User: How can a small helical protein grip a protein surface built largely from strands, where exposed greasy side chains sit among polar groups that water already satisfies? My target is DNA polymerase III subunit beta from Vibrio, possibly just one domain of it.

Target sequence: MKKIGLASLVMALLSGCSSPQVNWLQDSSAVISNITIGLKSNLWINQMPTANESEIPLVHGTLRLDSSAILPANLTIDALMVQQRDKNWLVGSESLDLRTQSEDQWEVVFEWPMQLNVDKPVNVALQLSDGTTAQWLIEKSVFIDKVY

Starting binder, 89 residues: MEEYIRRFLHNVDVMKKHNVEPREMREYFIDFVKNNFDLDEDELDRLEEEYSRRFRRHFRERGYSEDDYDYYRRGLIDAFDYLRELVRQ

Predicted starting complex, target first:
């Protein structure tokens, strides 16, 4: 009886946690405010030995949003999700650096510790919001460039 | 020796592709040299001369602009200047 009660409590706590859900089967482009937006991800990692070998490797990224029109001024970047197989890393907006290249071409820069296999691709998702709804913009099978 | 310079030039290509600024490239160049070579003034002089020559040739072969070359070579120069000062202490 106690095993069932403990398992139920643990399941309830896990079910109560809010976590983002990315549909990795969706189209790679997104439509928001009648504008079609694509994602192009460039990722790299420093593989050089360091004095502190126990640190989780830092992944650097530049994510470019290419759009069919001028991006809405109220568009926000709320989160970044990186997935490799069964591992996920969520990066909050406070750790994302939005840079505008032009009104129809935004760039998001980030650095985040990720213990991943650098020789395998990752899936990338960027959460966009227009103040009313949020959508994930994805790019699958992104390879990570290495310096060594 | 040729393997190290090819790896160095690969790293330059990656960093340029990702718009790494010369100040940050300086730090990666410092680490690259420290990790792969014994640091003394004679070795640093030989490395700087060879790596600077190969760096310029690489930019020309890749078709990178003269402006890019001028911009990024600052990181290389500053890295060797730092390493030389480090060895002299």
């Amino acid at each position: 009886m106690k095993k069932i009660g403990l398992a139920s409590l643990v399941m309830a706590l896990l079910s109560g946690c809010s976590s983002p859900q990315v549909n990795w089967l969706q189209d790679s482009s997104a439509v928001i405010s009648n504008i079609t937006i694509g994602l192009k991800s460039n990722l790299w990692i420093n593989q050089m030995p360091t004095a502190n070998e126990s640190e989780i490797p830092l992944v650097h990224g530049t994510l470019r949003l290419d759009s069919s029109a001028i991006l809405p001024a109220n568009l926000t970047i709320d989160a970044l999700m990186v997935q490799q197989r069964d591992k996920n890393w969520l990066v909050g907006s406070e750790s994302l650096d939005l840079r505008t290249q032009s009104e129809d071409q935004w760039e998001v820069v980030f650095e985040w510790p990720m213990q991943l296999n650098v020789d395998k691709p990752v899936n990338v998702a960027l959460q966009l919001s227009d103040g009313t709804t949020a959508q994930w913009l994805i790019e699958k099978s992104v390879f990570i460039d290495k310096v060594y | 020796m040729e393997e190290y310079i090819r790896r160095f030039l690969h790293n330059v290509d990656v960093m340029k592709k990702h718009n790494v600024e010369p100040r940050e490239m300086r730090e990666y160049f410092i680490d690259f040299v420290k990790n792969n070579f014994d640091l003394d003034e004679d070795e640093l002089d030989r490395l700087e001369e060879e790596y600077s020559r190969r760096f310029r040739r690489h930019f020309r072969e890749r078709g990178y602009s003269e402006d890019d070359y001028d911009y990024y070579r600052r990181g290389l120069i500053d890295a060797f200047d730092y390493l030389r000062e480090l060895v002299r202490q």

Reply: It has to cover the nonpolar patches while replacing the hydrogen bonds it takes from water. Every structure and binding effect here, however believable, is a prediction rather than a measurement.

The binder's first helix lies along target residues Asp145 to Tyr148, with its His18 reaching target Asn42, Leu43 and Trp44. Its second helix meets target Trp44, Asn46, Met48 and Pro49. Each design mutates the incumbent, the best binder so far.

User: What happens with M15F in helix 1 and N35L in helix 2?

Reply: Predicted binding is improved, and this design becomes the incumbent. Met15 only grazes target Val147, whereas Phe15 packs against it and Trp44, which binder Val14 now also reaches. Leu35 rests on target Pro49 as asparagine does, but is a more natural partner for that nonpolar ring. Either mutation could supply the gain.

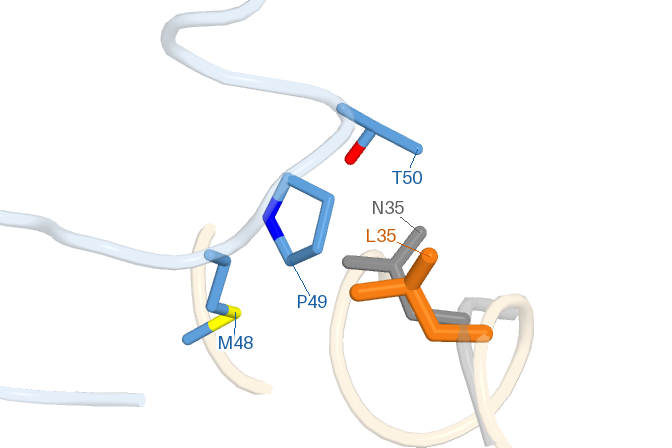
N35L beside target Met48, Pro49 and Thr50, with the old side chain gray, the new one orange and target residues blue. Throughout, dashed lines are the polar contacts of just the one model drawn; the text counts only contacts that most of the models share.

User: What about H18N, late in helix 1, with V20L in the following loop?

Reply: The pair is disfavored by the calculation. His18 packs against target Asn42, Leu43 and Trp44 and hydrogen bonds to Asp145. Of these, Asn18 keeps only Trp44, turning to hydrogen bond with target Thr62. Binder Lys17 also stops packing against Asp145, while Leu20 touches Trp44 just as valine does.

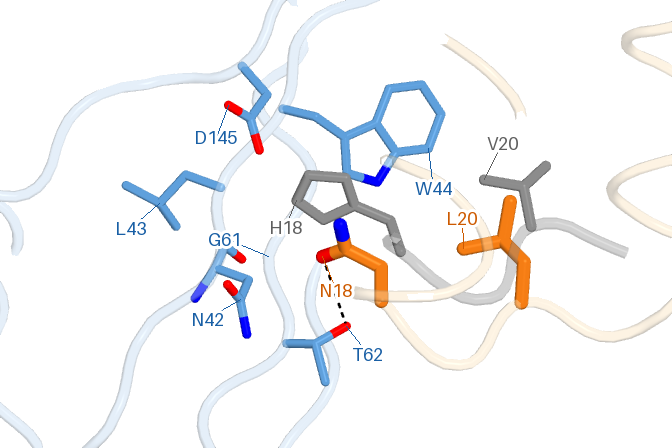
H18N and V20L near target Asn42, Leu43, Trp44, Thr62 and Asp145.

User: And H18N and V20L together with K34R in helix 2?

Reply: This too is inferior by the score. Asn18 and Leu20 touch only target Trp44, and neither lysine nor arginine at 34 engages the target steadily. New hydrogen bonds, from binder Lys17 to target Arg64 and binder Asn19 to target Glu107, apparently cannot replace the lost contacts around Asp145.

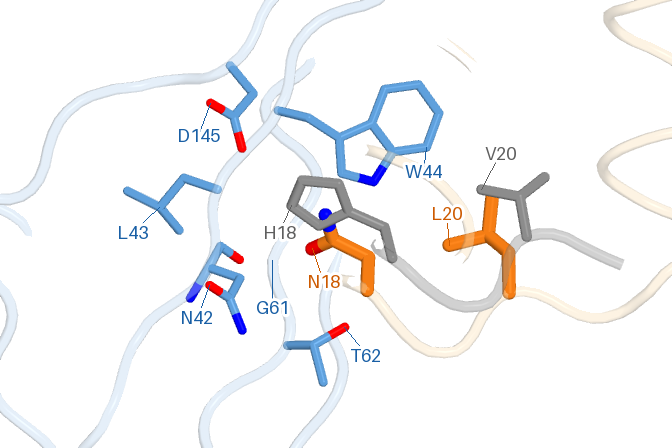
H18N and V20L with target Asn42, Leu43, Trp44, Thr62 and Asp145.

User: How do R7K in helix 1 and D78G in helix 4 fare?

Reply: Predicted binding is essentially unchanged, so the incumbent stays. Arg7 lies against target Tyr148, which Lys7 merely brushes, suggesting that this contact contributes little. Position 78 has no lasting target contact either way.

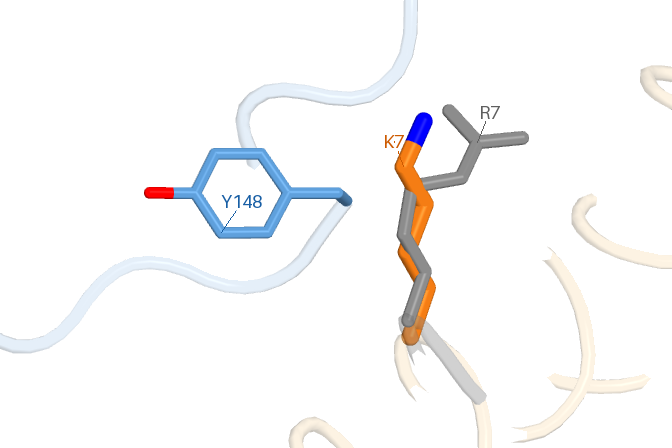
R7K next to target Tyr148.

User: Suppose H18N comes with D70Y in helix 4?

Reply: The predicted effect is negative. Position 70 stays out of the interface. Asn18 retains target Asn42 and Trp44, and its backbone bonds to Thr62, but it gives up Leu43 and the Asp145 hydrogen bond. Binder Asn19 again bonds to target Glu107.

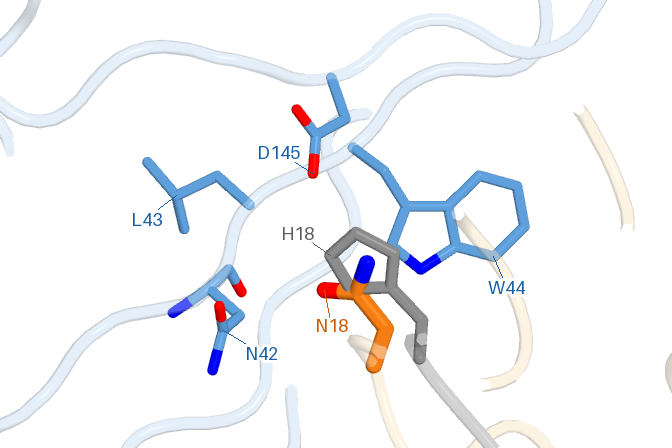
H18N among target Asn42, Leu43, Trp44 and Asp145.

User: And H18N with R62K in the binder's helix 3?

Reply: That is computed to be unfavorable. Binder position 62 makes no steady contact, Asn18 and Asn19 behave as in the previous design, and Lys17 loses its packing on target Asp145. Since H18N loses with such different companions, it is the likely cause: asparagine seems too small to span the site and bond to Asp145 as the histidine ring does.

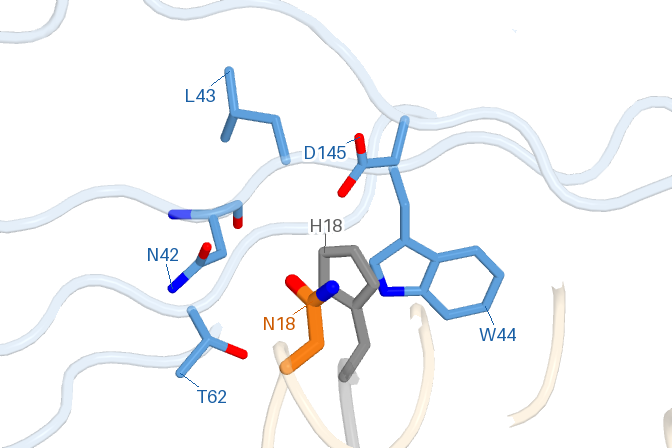
H18N facing target Asn42, Leu43, Trp44, Thr62 and Asp145.

User: What do V14N and L35R do?

Reply: They are strongly disfavored by the calculation, and no reliable binding arrangement emerges. In the incumbent, Val14 nestles against target Trp44, Asp145 and Val147, and Leu35 covers Pro49. Putting an amide and a charge at these largely nonpolar contacts is plausibly costly, though their shares cannot be separated.

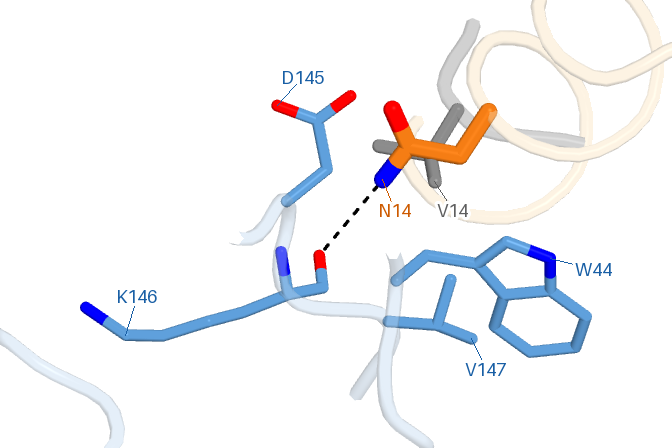
V14N with target Trp44, Asp145, Lys146 and Val147.

User: What about E24G and D31Q, both in helix 2?

Reply: Predicted binding is greatly reduced. Gly24 removes a like-charge approach to target Glu111. Gln31, where aspartate only skims target Met48 and Thr50, packs on Met48 and hydrogen bonds to Asn46 and the Pro49 backbone. These apparent gains do not explain the result. Binder Tyr28 does leave target Trp44, bonding to the Tyr148 backbone, and glycine may weaken the helix.

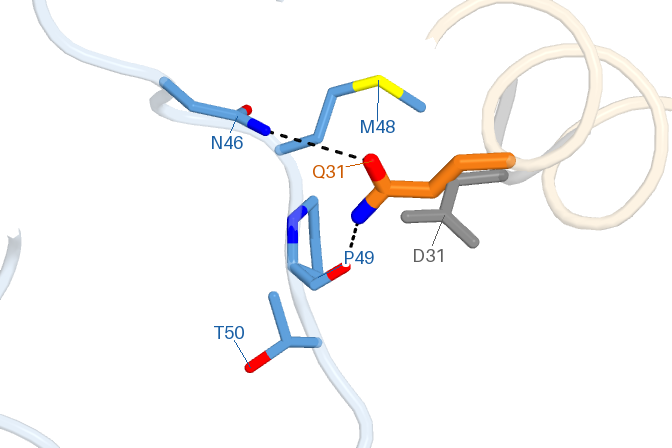
D31Q near target Asn46, Met48, Pro49 and Thr50.

User: How does D31E with L35M compare?

Reply: It is inferior to the incumbent by the score. Glu31 hardly reaches target Met48, while Met35 touches both Met48 and Pro49. Binder Tyr28 shifts from target Trp44 and Asn46 toward Val147 and Tyr148, and uncovering the tryptophan may outweigh the methionine's extra reach.

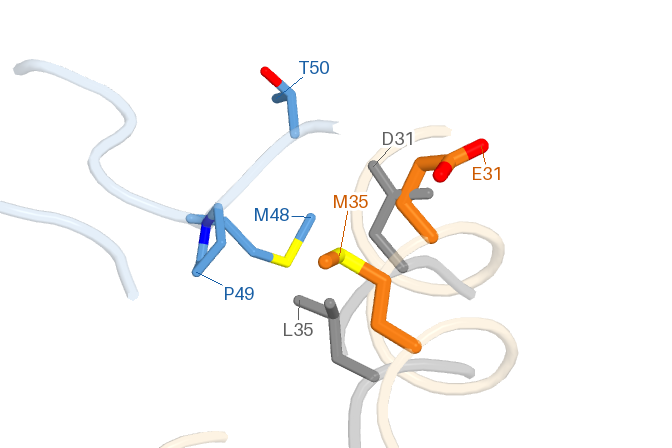
L35M and D31E beside target Met48, Pro49 and Thr50.

User: What follows from N11D, K17F and L35N?

Reply: The predicted effect is strongly negative, with no trustworthy model of the complex. The incumbent's Asn11 packs on target Val147 and hydrogen bonds to the Tyr148 backbone; aspartate lacks its amide hydrogen donor. Phe17 cannot make lysine's salt bridge to target Asp145, and Asn35 restores a polar group beside Pro49. Any of these could contribute.

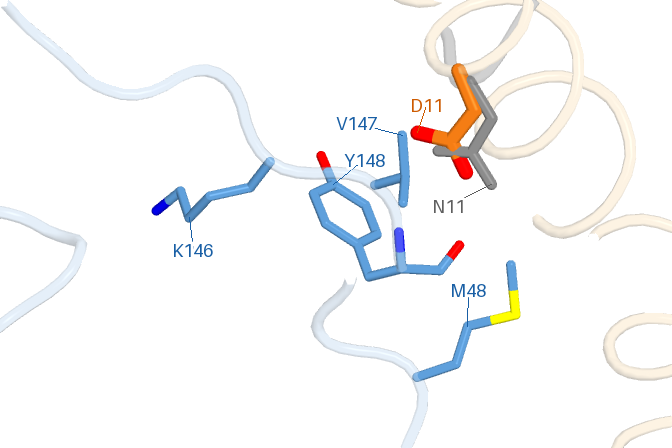
N11D, laid onto the incumbent's pose, with target Met48, Lys146, Val147 and Tyr148.

User: And Y28Q with L35S?

Reply: This design is far inferior by the score. Tyr28 spreads across target Trp44, Asn46 and Met48. Gln28 keeps Trp44 and hydrogen bonds to Asn46 but loses Met48, while Ser35 scarcely meets Pro49. Helix 2 probably sheds too much nonpolar contact for a hydrogen bond to repay.

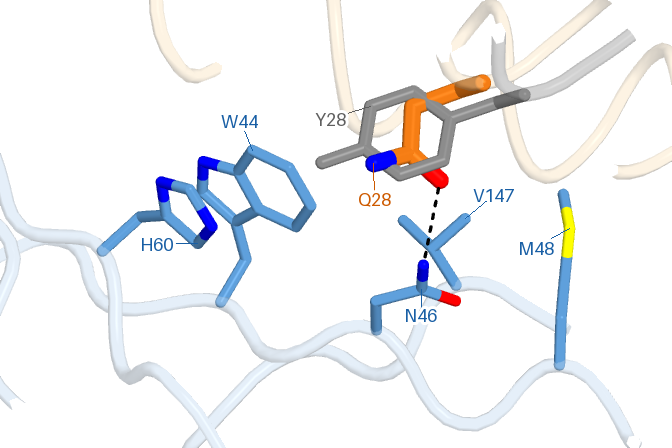
Y28Q among target Trp44, Asn46, Met48, His60 and Val147.

User: What comes of R7S, E24R and Y28F?

Reply: Predicted binding is reduced. Arg24 turns the repulsion with target Glu111 into a salt bridge, but Ser7 has little hold on Tyr148. Phe28 keeps target Asn46 and Met48 and adds Val147 and Tyr148, yet leaves Trp44. That departure recurs in losing designs, though it is not isolated here.

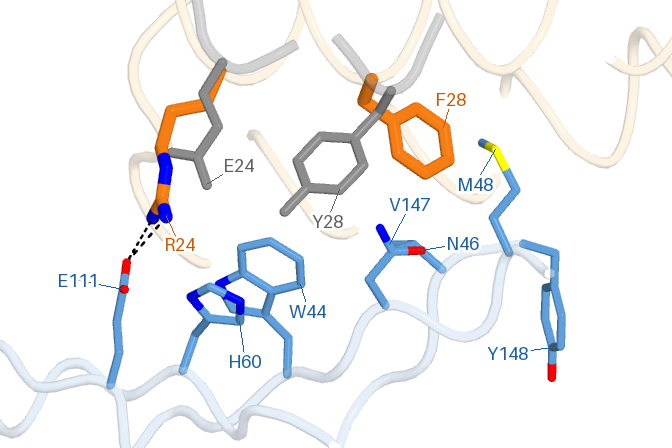
Y28F and E24R with target Trp44, Asn46, Met48, Glu111, Val147 and Tyr148.

User: What about H10R, V12I and H18Y, all in helix 1?

Reply: They are computed to be highly unfavorable, and the binder's placement becomes uncertain. The incumbent's His10 hydrogen bonds to the target's Lys146 backbone and packs on Tyr148, while Val12 makes no steady contact. Longer side chains in place of both histidines may disturb the helix's fit, but no contacts are available to confirm that.

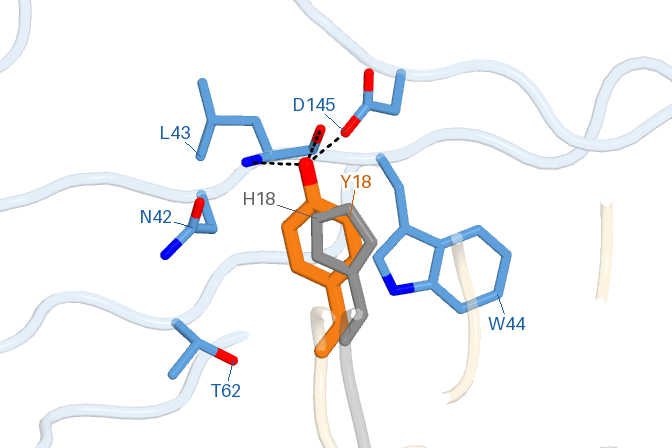
H18Y near target Asn42, Leu43, Trp44, Thr62 and Asp145.

User: How do F15I, Y28I and D31S turn out?

Reply: The combination is favored by the calculation and becomes the incumbent. Ile15 gives up phenylalanine's contacts with target Trp44 and Val147, but Ile28 packs on both, leaving Asn46 and Met48. Ser31 packs on target Met48 and hydrogen bonds to Thr50, which aspartate only grazes. Binder Glu24 also settles against Trp44. Smaller side chains may let helix 2 sit closer, although no single mutation can be credited.

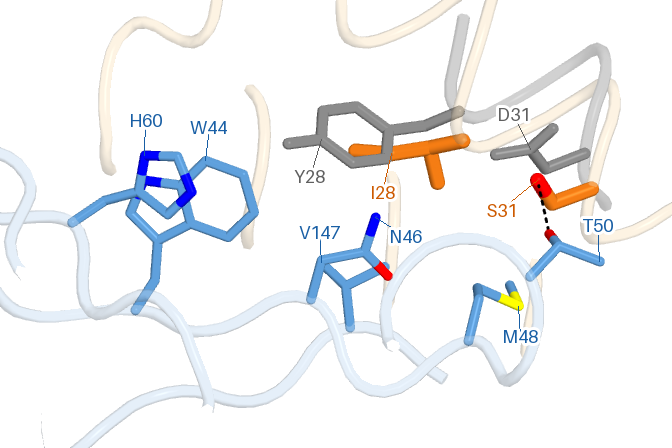
Y28I and D31S with target Trp44, Asn46, Met48, Thr50, His60 and Val147.

User: What do R7E and V14L do to this incumbent?

Reply: Predicted binding is sharply reduced, and no dependable complex forms in the model. Glu7 reverses a charge near target Tyr148, at the chain's end. Leu14 stays hydrophobic but changes the shape presented to target Trp44, Asp145 and Val147. Together with V14N, this hints that the spot wants a compact nonpolar residue, though neither mutation comes alone.

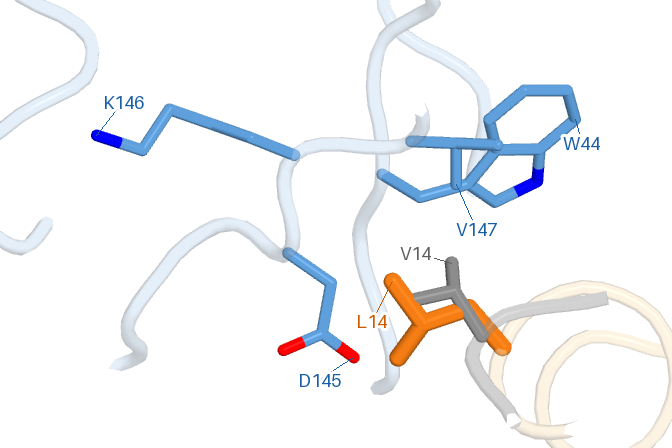
V14L beside target Trp44, Asp145, Lys146 and Val147.

User: And H10E, I28M and S31Q?

Reply: The predicted effect is negative. Glu10 hydrogen bonds to target Tyr148 but loses histidine's bond to the Lys146 backbone. Met28 keeps Trp44 and Val147 and adds Met48, which binder Leu35 also reaches. Gln31 trades the bond to target Thr50 for bonds to Asn46 and the Pro49 backbone. The lost hydrogen bonds may matter more than the added contacts.

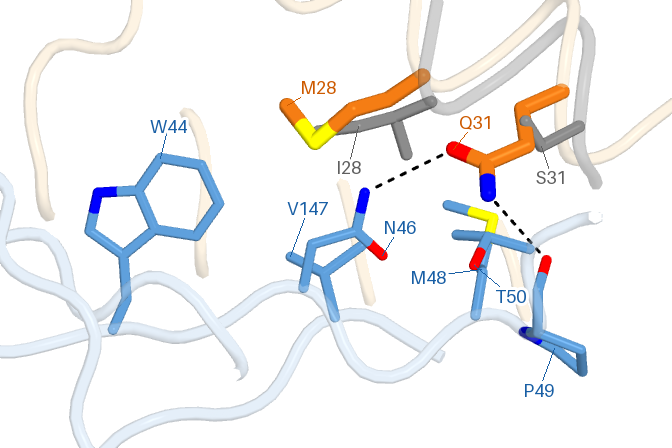
I28M and S31Q near target Trp44, Asn46, Met48, Pro49, Thr50 and Val147.

User: What about R7K, V20L and I28Y?

Reply: The calculation disfavors them heavily and yields no convincing pose. The positions face target Tyr148, Trp44, and the Trp44 and Val147 patch, respectively. Lys7 and Tyr28 are each tolerated in earlier settings, whereas Leu20 appears only in losing designs. Leucine and tyrosine together might crowd Trp44, but the cause is unresolved.

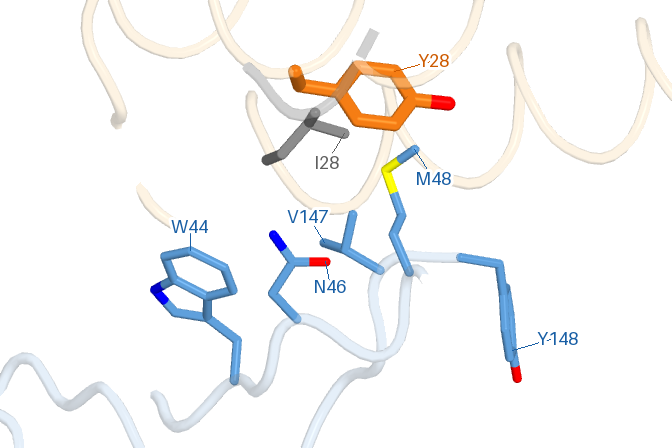
I28Y with target Trp44, Asn46, Met48, Val147 and Tyr148.

User: How does N11W with H18L fare?

Reply: It is far inferior by the score, again without a credible bound arrangement. Trp11 puts a bulky ring where asparagine bonds to the target's Tyr148 backbone, and Leu18 cannot hydrogen bond to Asp145. Added hydrophobicity seems a poor substitute for these polar partners.

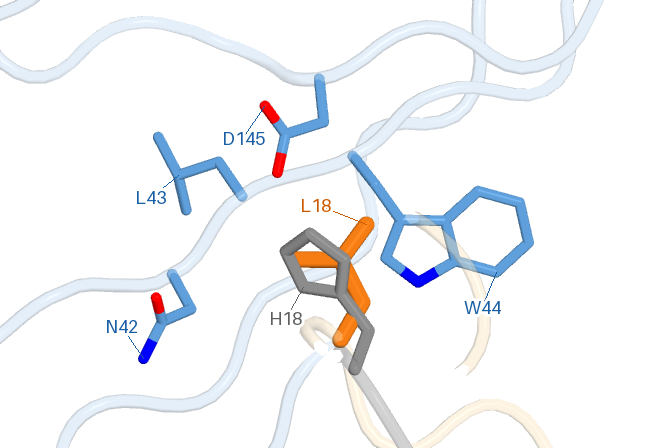
H18L, superimposed on the incumbent's pose, with target Asn42, Leu43, Trp44 and Asp145.

User: And H18Y, S31D and L83I?

Reply: These are computed to be very unfavorable. Tyr18 keeps histidine's target partners, including the Asp145 hydrogen bond, and adds a bond to the Leu43 backbone, so its contacts do not explain the loss. Ile83, in helix 4, is outside the interface. Binder Leu35 gains target Met48, but Asp31 loses serine's packing there and its bond to Thr50, a plausible cost.

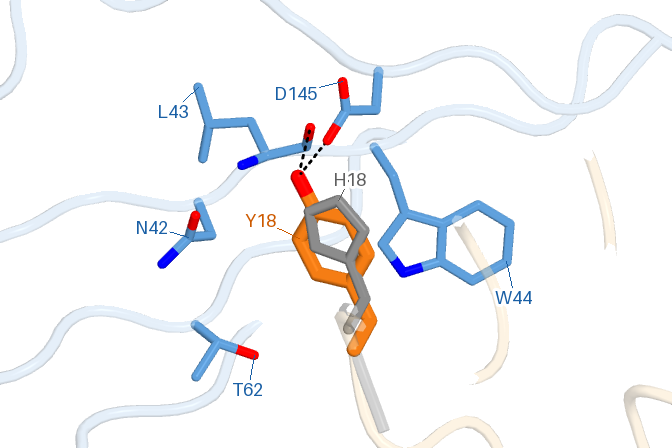
H18Y against target Asn42, Leu43, Trp44, Thr62 and Asp145.

User: Which design is best overall?

Reply: The one carrying M15I, Y28I, D31S and N35L relative to the start. It is far superior to the starting binder by the score, and its interface is modelled with confidence.

Final sequence: MEEYIRRFLHNVDVIKKHNVEPREMREIFISFVKLNFDLDEDELDRLEEEYSRRFRRHFRERGYSEDDYDYYRRGLIDAFDYLRELVRQ

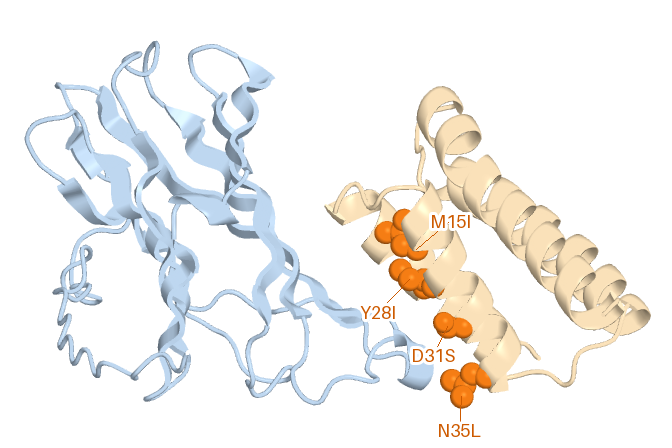
The whole final complex, with the target pale blue, the binder pale orange and side chains that differ from the start as orange spheres.

User: So what does this target want from a binder?

Reply: On helix 1, the predictions favor well-fitted polar groups around a compact hydrophobe: His10 and Asn11 bonding to the target backbone at Lys146 and Tyr148, Lys17 and His18 pairing with target Asp145, and Val14 against target Trp44 and Val147. Binder Val20 adds cover for Trp44.

On helix 2, they favor the branched, nonpolar Ile28 on that same patch, a small hydroxyl at 31 for target Thr50, Phe32 on target Met48, and Leu35 on target Pro49.

They argue against replacing His18 or Val14, pulling position 28 off target Trp44, placing long or acidic side chains at 31, and making 35 polar. Most of these lessons rest on combined mutations, and extra contacts alone are no guarantee of better predicted binding.